User: How can a small helical protein cover a surface that mixes greasy side chains with polar strand backbone, fitting the first without leaving the second short of hydrogen bonds? That is the problem at this site on Staphylococcus protein VraC.

The target sequence is: MQLYLKDGMEIREVQFTNEEVQNYCELLNIKYDHYVPTLMCAKLWPQFELFQSFSKKPIILKETHIKTQHQLQVDCTYEATLHKVSQKLIKNIIKYTYGLEINKDKKHCMYIKQIFIEVR

The starting 87-residue minibinder is: GDEERAEELLEQFKKSFEEVKELRKRLGEYTKEEAKDIIVNREVSMVMRLFMLDQLKPSDEMKQEVLDAARELNKELNKAKEDVKAQ

Computed backbone of the complex, before any changes:
């Protein structure tokens, strides 16, 4: 559920159901341990309106940096904040930096920084 | 439409599969940390594309083809990770 969208920031309530996580683990041959696999957080970007419009550009993902303080639990609701950190033109390349923060009950759980490039 | 966009994802997975195979052949050109970073980015990109598929309503046949290509890519990425450990 979208909670906020303004000025390059979007906040959503998000959840990883037990069934979704089990299906993901089966697809990718990952042992299911009742927690959300870290990389499954990439599920969240397509849900954001901010990312949907951005992803129509001819962009390439160049870097991903993940900091995990608390593993996400299945069937729990989290607050996810996607924000555009910066956009820089370097010669013929546009560099976009996006950050995704995942919180619960004011506790910081994860931060994921992604750097995309678009060649002009 | 949705079917056409799903076909694009299929082609992207197939292309990424070949790129990971090439990475594995040229692994000695990278430090261990450089190779790990490349593999993580490819894994994240694969997962993002899998969930882009969830936003589409392609035919069941196309959906299965995309999922099968993702499985093959994931297997190749796991082999690349094992190659890095042996380096």
């Amino acid at each position: 559920m979208q909670l906020y969208l303004k000025d390059g920031m979007e906040i959503r309530e998000v959840q990883f159901t037990n069934e979704e996580v089990q299906n993901y683990c089966e697809l990718l041959n990952i042992k299911y341990d009742h927690y959300v696999p870290t990389l499954m957080c990439a599920k969240l970007w397509p849900q954001f309106e901010l990312f949907q419009s951005f992803s129509k550009k001819p962009i390439i993902l160049k870097e991903t940096h993940i900091k995990t303080q608390h593993q996400l639990q299945v069937d729990c609701t989290y607050e996810a904040t996607l924000h555009k950190v910066s956009q820089k033109l370097i010669k013929n390349i546009i560099k976009y930096t996006y950050g995704l923060e995942i919180n619960k009950d004011k506790k910081h759980c994860m931060y994921i920084k992604q750097i995309f490039i678009e060649v002009r | 439409g949705d079917e056409e966009r799903a076909e694009e994802l299929l082609e992207q997975f197939k292309k990424s599969f070949e790129e990971v195979k090439e990475l594995r052949k040229r692994l000695g050109e990278y430090t261990k940390e450089e190779a790990k970073d490349i593999i993580v980015n490819r894994e994240v990109s694969m997962v993002m594309r899998l969930f882009m598929l969830d936003q589409l309503k392609p035919s069941d046949e196309m959906k299965q083809e995309v999922l099968d290509a993702a499985r093959e890519l994931n297997k190749e990425l796991n082999k690349a990770k094992e190659d890095v450990k042996a380096q």

Reply: Binder helices 2 and 3 lay mostly nonpolar side chains against VraC, while binder Asn41 hydrogen-bonds to target Lys62 and Thr64. All structures and binding effects here are computed predictions, not measurements. Each design is compared with the template, the best variant so far.

User: Binder Phe51, in helix 2, rests against target Tyr24, Met40 and Lys43. What does Phe51Met do?

Reply: Predicted binding is greatly reduced. Methionine keeps only target Lys43, suggesting that a flexible chain copies the broad ring's packing poorly.

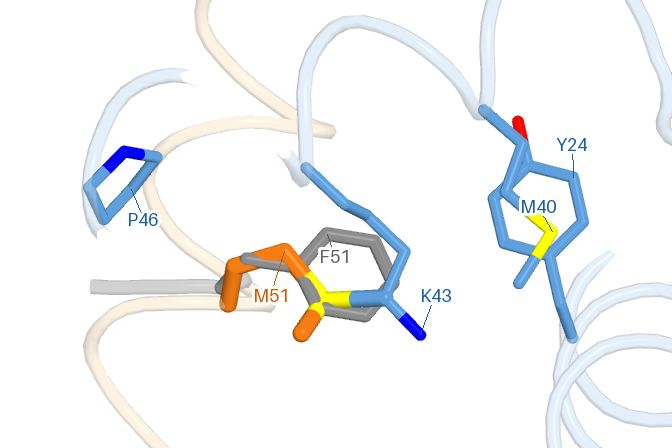
Phe51Met is shown with the old side chain gray, the new one orange, and target Tyr24, Met40, Lys43 and Pro46 blue. Throughout, dashed lines are the polar contacts of just the one model drawn; the text follows the consensus of the predictions, so the two can differ.

User: What about Gln55Leu with Asn74Phe? Gln55 in helix 2 grazes target Pro46, and Asn74 in helix 3 touches target Leu28 and hydrogen-bonds to its backbone.

Reply: This design ranks worse. Leu55 settles against target Pro46 and Phe74 against Leu28, but the hydrogen bond disappears, as does binder Met46's contact with Leu28. Those losses may outweigh the added packing, though neither replacement is isolated.

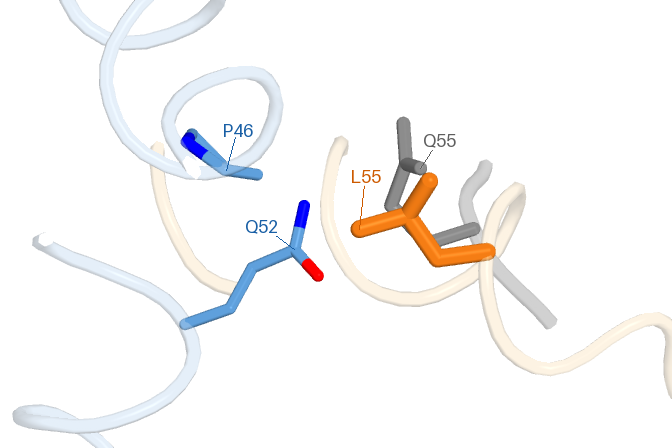
Gln55Leu is shown with target Pro46 and Gln52.

User: And Met48Trp, Gln55Met and Leu67Val? Met48 in helix 2 sits among target Ala42, Trp45 and Phe51, Gln55 skims target Pro46, and Leu67 in helix 3 meets target Leu27.

Reply: The combination comes out far behind in the prediction. Trp48 reaches target Trp45, Phe51 and Leu61, while Met55 and Val67 find no lasting partner. Binder Asn41 loses its bond to the backbone of target Thr64, so the bulky indole may be displacing the helix.

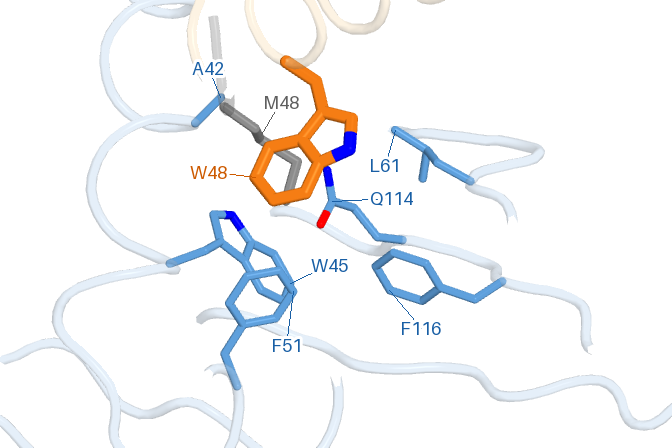
Met48Trp appears among target Ala42, Trp45, Phe51 and Leu61.

User: Binder Val47, in helix 2, touches target Tyr24 and Ala42. How does Val47Pro fare?

Reply: Predicted binding is essentially unchanged, and the template stays. Pro47 meets target Met40, and binder Leu50 picks up target Tyr24 as binder Phe51 releases it. Proline usually strains a helix, but gains and losses seem to balance here.

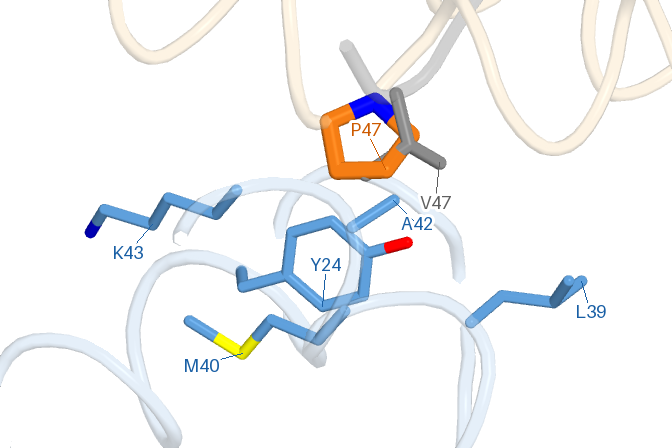
Val47Pro is drawn with target Tyr24, Met40 and Ala42.

User: What if Val47Ile changes that same contact, while Asn74Met replaces the asparagine bonded to target Leu28?

Reply: The pair ranks far lower. Ile47 adds target Leu39 to valine's partners, and Met74 touches target Leu28 without the hydrogen bond. Losing that bond may contribute, as may crowding by isoleucine.

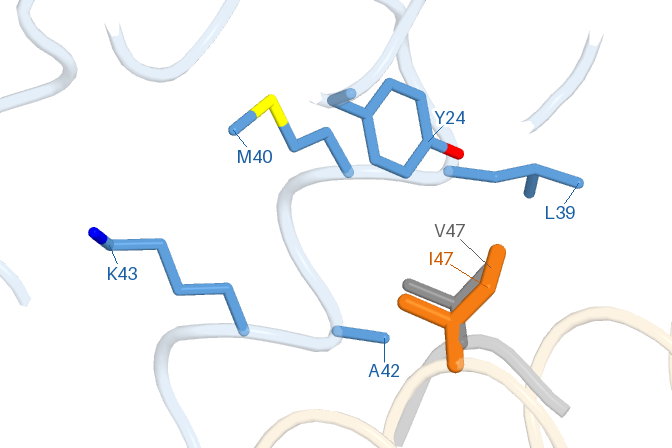
Val47Ile is shown beside target Tyr24, Leu39 and Ala42.

User: Back at the binder ring that meets target Tyr24, Met40 and Lys43, what does Phe51Leu give?

Reply: It underperforms badly in silico. Leucine touches target Lys43 and Pro46 but misses Tyr24 and Met40, and binder Val47 and Met48 also lose packing. The changed shape probably unsettles its neighbors.

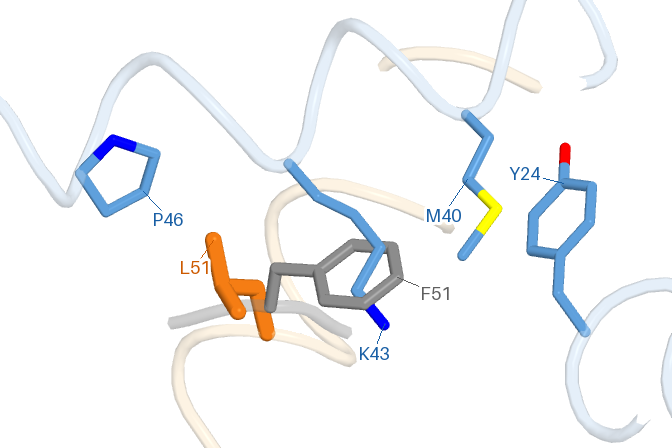
Phe51Leu appears with target Tyr24, Met40, Lys43 and Pro46.

User: And Phe51Ile, replacing the same ring?

Reply: It ranks far worse. The prediction yields no reliable bound arrangement, so there are no contacts to interpret. Medium-sized aliphatic chains appear to be poor stand-ins for this ring.

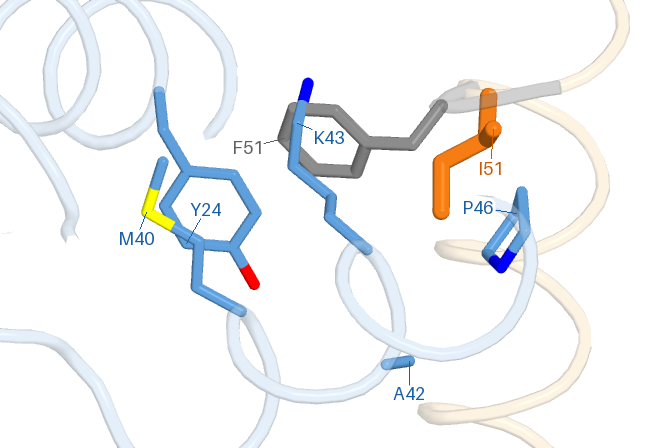
Phe51Ile is drawn with target Tyr24, Met40 and Lys43.

User: Binder Val40, in helix 2, has no consistent contact with VraC. What happens with Val40Leu?

Reply: Predicted binding is improved, and this design becomes the template. Leu40 brushes target Leu39 and Thr64. Its extra carbon probably lets it cover surface just beyond valine's reach.

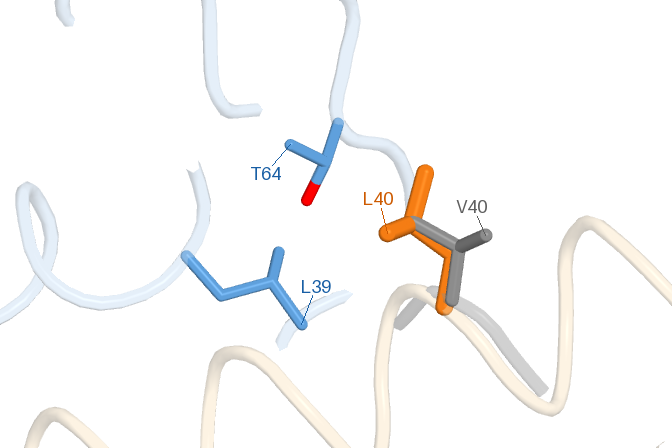
Val40Leu is shown beside target Leu39 and Thr64.

User: Binder Arg71, in helix 3, lies against target Leu27. How about Arg71Phe?

Reply: That comes out far behind in the prediction. Phe71 only grazes target Leu27, and binder Leu67 loses its hold on that residue. A rigid ring may obstruct packing that flexible arginine accommodates.

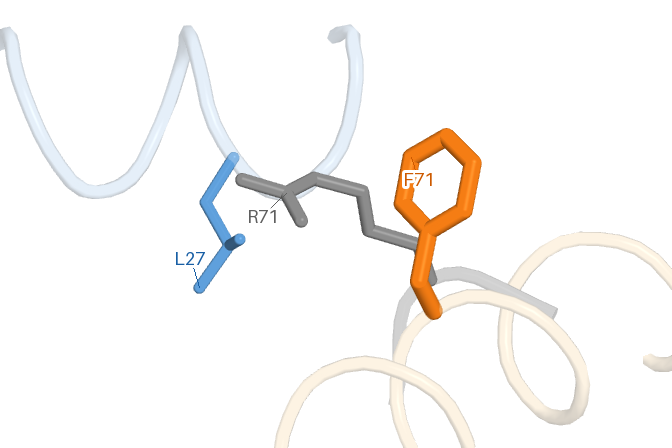
Arg71Phe appears beside target Leu27.

User: What about Asp37Ser in helix 2 with Ala70Val in helix 3? Neither original residue steadily touches the target.

Reply: The design ranks higher, and both replacements enter the template. Ser37 remains off the interface, while Val70 lightly touches target Leu27 and Leu28. Valine may fill a nonpolar gap, though removing aspartate's charge could also matter.

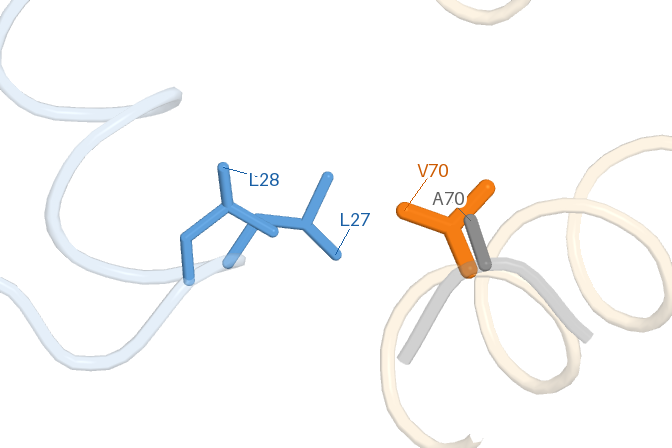
Ala70Val is drawn with target Leu27 and Leu28.

User: Next are Ser45Gln, Gln55Arg and Asp83Glu. Ser45 in helix 2 skims target Leu61, Gln55 now touches target Pro46 and hydrogen-bonds to its backbone, and Asp83 in helix 3 has no partner.

Reply: The ranking is about level, so the template is kept. Arg55 retains the packing on target Pro46 without the bond, and Gln45 and Glu83 make no stable contact. That bond may be worth little, or the changes may offset one another.

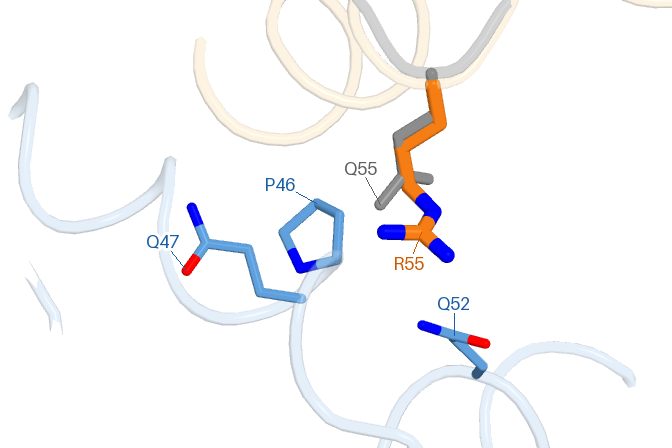
Gln55Arg is shown with target Pro46, Gln47 and Gln52.

User: What does Asn74Met do alone, given the asparagine's packing and backbone bond at target Leu28?

Reply: Predicted binding is reduced. Met74 still touches target Leu28 but cannot supply the amide's hydrogen bond. All the designs replacing Asn74 lose that bond and rank lower, which suggests it matters.

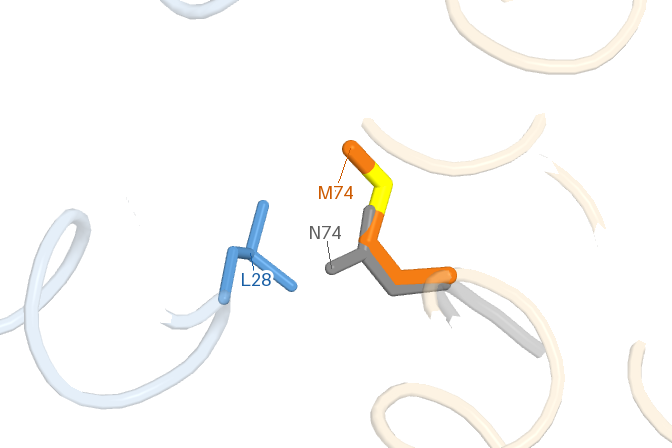
Asn74Met appears beside target Leu28.

User: Consider Val47Ala, Phe51Gly and Leu53Phe, all in helix 2. Val47 now meets target Tyr24, Leu39 and Ala42, binder Phe51 meets target Tyr24, Met40 and Lys43, and Leu53 has no regular contact.

Reply: This design outperforms the template in silico and takes its place. Ala47 and Gly51 only brush VraC, and Phe53 stays off it. However, binder Leu40, Met48 and Leu50 gain packing on target Leu39, Gln114 and Lys43, respectively. Shrinking two residues a helical turn apart may let the helix seat differently, which swapping the ring alone for an aliphatic chain may not allow. No single replacement can take the credit.

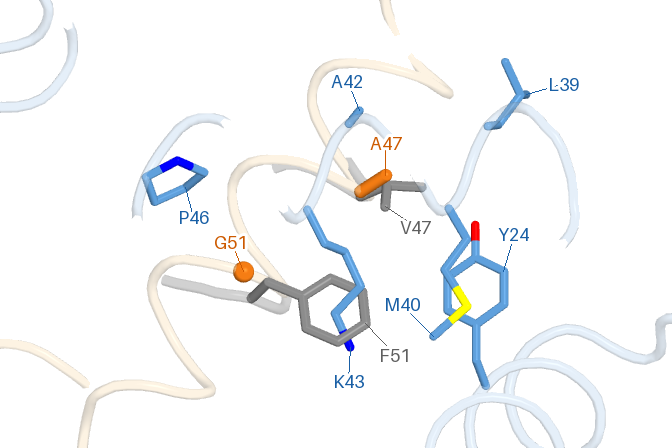
Val47Ala and Phe51Gly are drawn with target Tyr24, Leu39, Met40, Ala42, Lys43 and Pro46.

User: Binder Ser45 still just reaches target Leu61. What does Ser45Val do?

Reply: Predicted binding is about unchanged, so serine stays. Val45 makes fuller contact with target Leu61, but that apparently adds little.

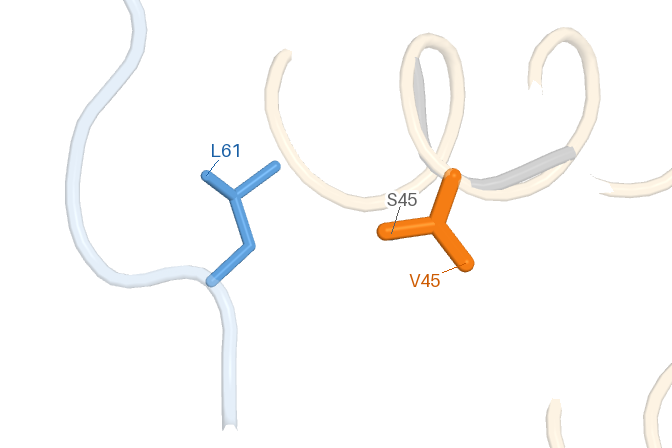
Ser45Val is shown beside target Leu61.

User: And Glu43Lys with Ala47Leu? Glu43 in helix 2 leans on target Leu39, while Ala47 skims target Tyr24, Leu39, Ala42 and Lys43.

Reply: The pair roughly ties with the template and is not carried forward. Binder Lys43 keeps target Leu39, plausibly because either residue offers a hydrocarbon stem. Leu47 presses on target Tyr24 and Leu39, but binder Met46 and Leu50 lose target Leu28 and Tyr24, respectively, perhaps cancelling the gain.

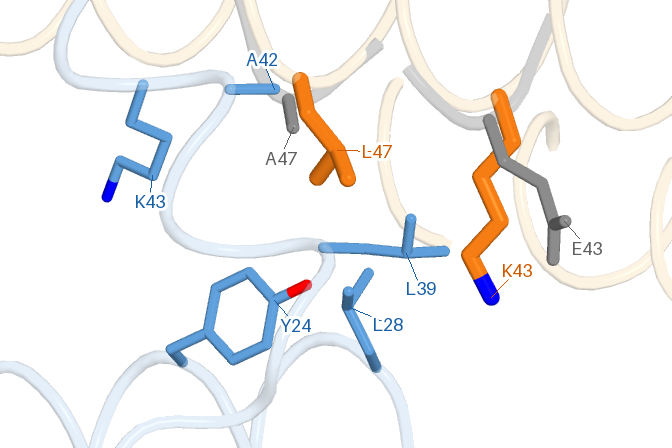
Ala47Leu and Glu43Lys appear with target Tyr24, Leu28, Leu39 and Ala42.

User: What about Met46Ala, Ala47Lys and Leu50Pro in helix 2? Met46 touches target Leu28, Ala47 has those same light contacts, and Leu50 meets target Tyr24, Leu27 and Lys43.

Reply: Predicted binding is sharply reduced. No dependable complex emerges, so any explanation rests on general chemistry. Alanine removes nonpolar surface, lysine may bury a charge, and proline may distort the helix while removing a well-packed leucine.

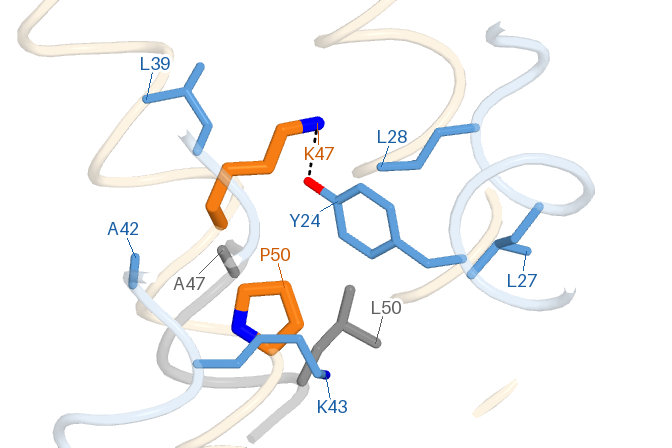
Ala47Lys and Leu50Pro are drawn with target Tyr24, Leu27, Leu39 and Lys43.

User: How do Leu50Trp and Gly51Tyr fare? Leu50 has the partners just named, and Gly51 grazes target Lys43 and Pro46.

Reply: They rank much lower. Trp50 keeps only target Leu27, and Tyr51 meets target Lys43. Binder Arg71 gains a bond to the backbone of target Leu27, but binder Leu40, Met46 and Met52 all lose packing. The two large rings may prop the helix away from VraC.

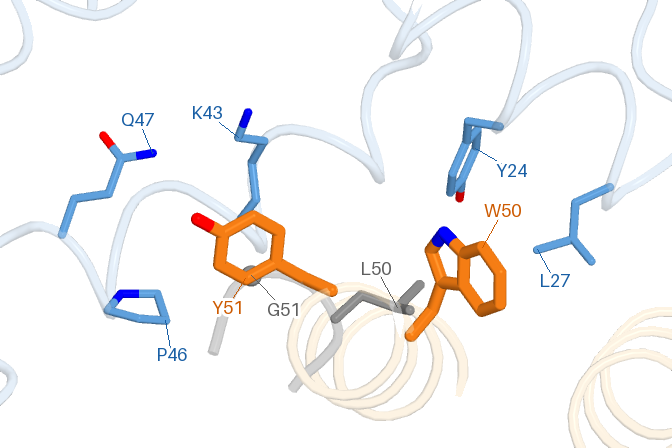
Leu50Trp and Gly51Tyr are shown with target Tyr24, Leu27, Lys43 and Pro46.

User: What does Arg71Ala do to the arginine resting on target Leu27?

Reply: Predicted binding is effectively unchanged, and the template keeps arginine. Ala71 scarcely reaches target Leu27. Arginine's contact therefore seems dispensable, and phenylalanine's penalty more likely comes from its shape.

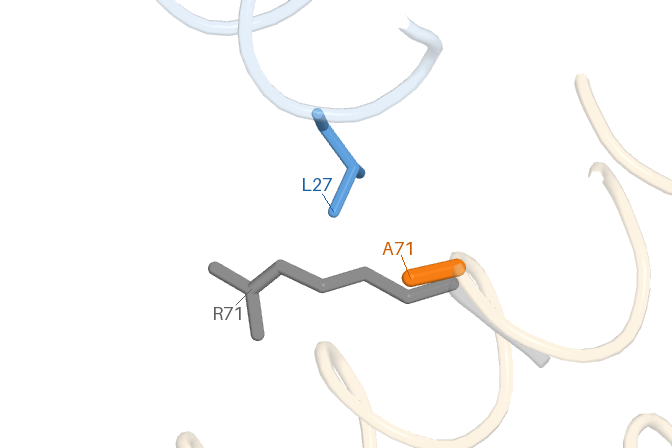
Arg71Ala appears beside target Leu27.

User: Which design ranks highest overall?

Reply: The one carrying Asp37Ser, Val40Leu, Val47Ala, Phe51Gly, Leu53Phe and Ala70Val. It ranks far better than the start, with a confidently predicted interface.

Its sequence is: GDEERAEELLEQFKKSFEEVKELRKRLGEYTKEEAKSIILNREVSMAMRLGMFDQLKPSDEMKQEVLDAVRELNKELNKAKEDVKAQ

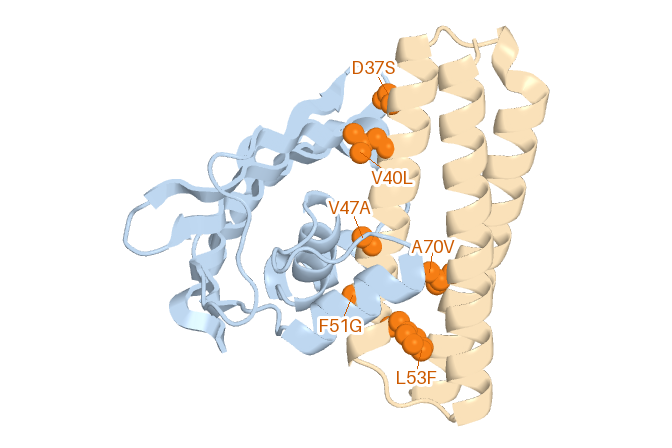
The whole final complex shows the target in pale blue and the binder in pale orange, with side chains that differ from the start as orange spheres.

User: So what does VraC want from a binder?

Reply: The predictions favor a face of leucines and methionines with well-placed polar anchors. On helix 2, Leu40 covers target Leu39, Val44 meets target Thr64, Met48 fits among target Ala42, Trp45, Phe51 and Gln114, Leu50 spans target Tyr24, Leu27 and Lys43, and Met52 meets target Pro46 and Phe51. Binder Met46, Leu67 and Val70 cover the target's Leu27 and Leu28 patch.

Binder Asn41 and Asn74 supply amides that bond to target backbone, and binder Asp54 forms a salt bridge with target Lys43, though of these only Asn74 is tested by replacement. Binder positions 43, 45 and 55 appear more tolerant.

At binder positions 47 and 51, the predictions favor alanine and glycine together, in the company of Phe53. With Val47 present, they prefer phenylalanine at 51 to methionine, leucine or isoleucine. They disfavor nonpolar replacements of Asn74, phenylalanine at 71 and, judging only from combined replacements, tryptophan at 48 or 50 and proline at 50.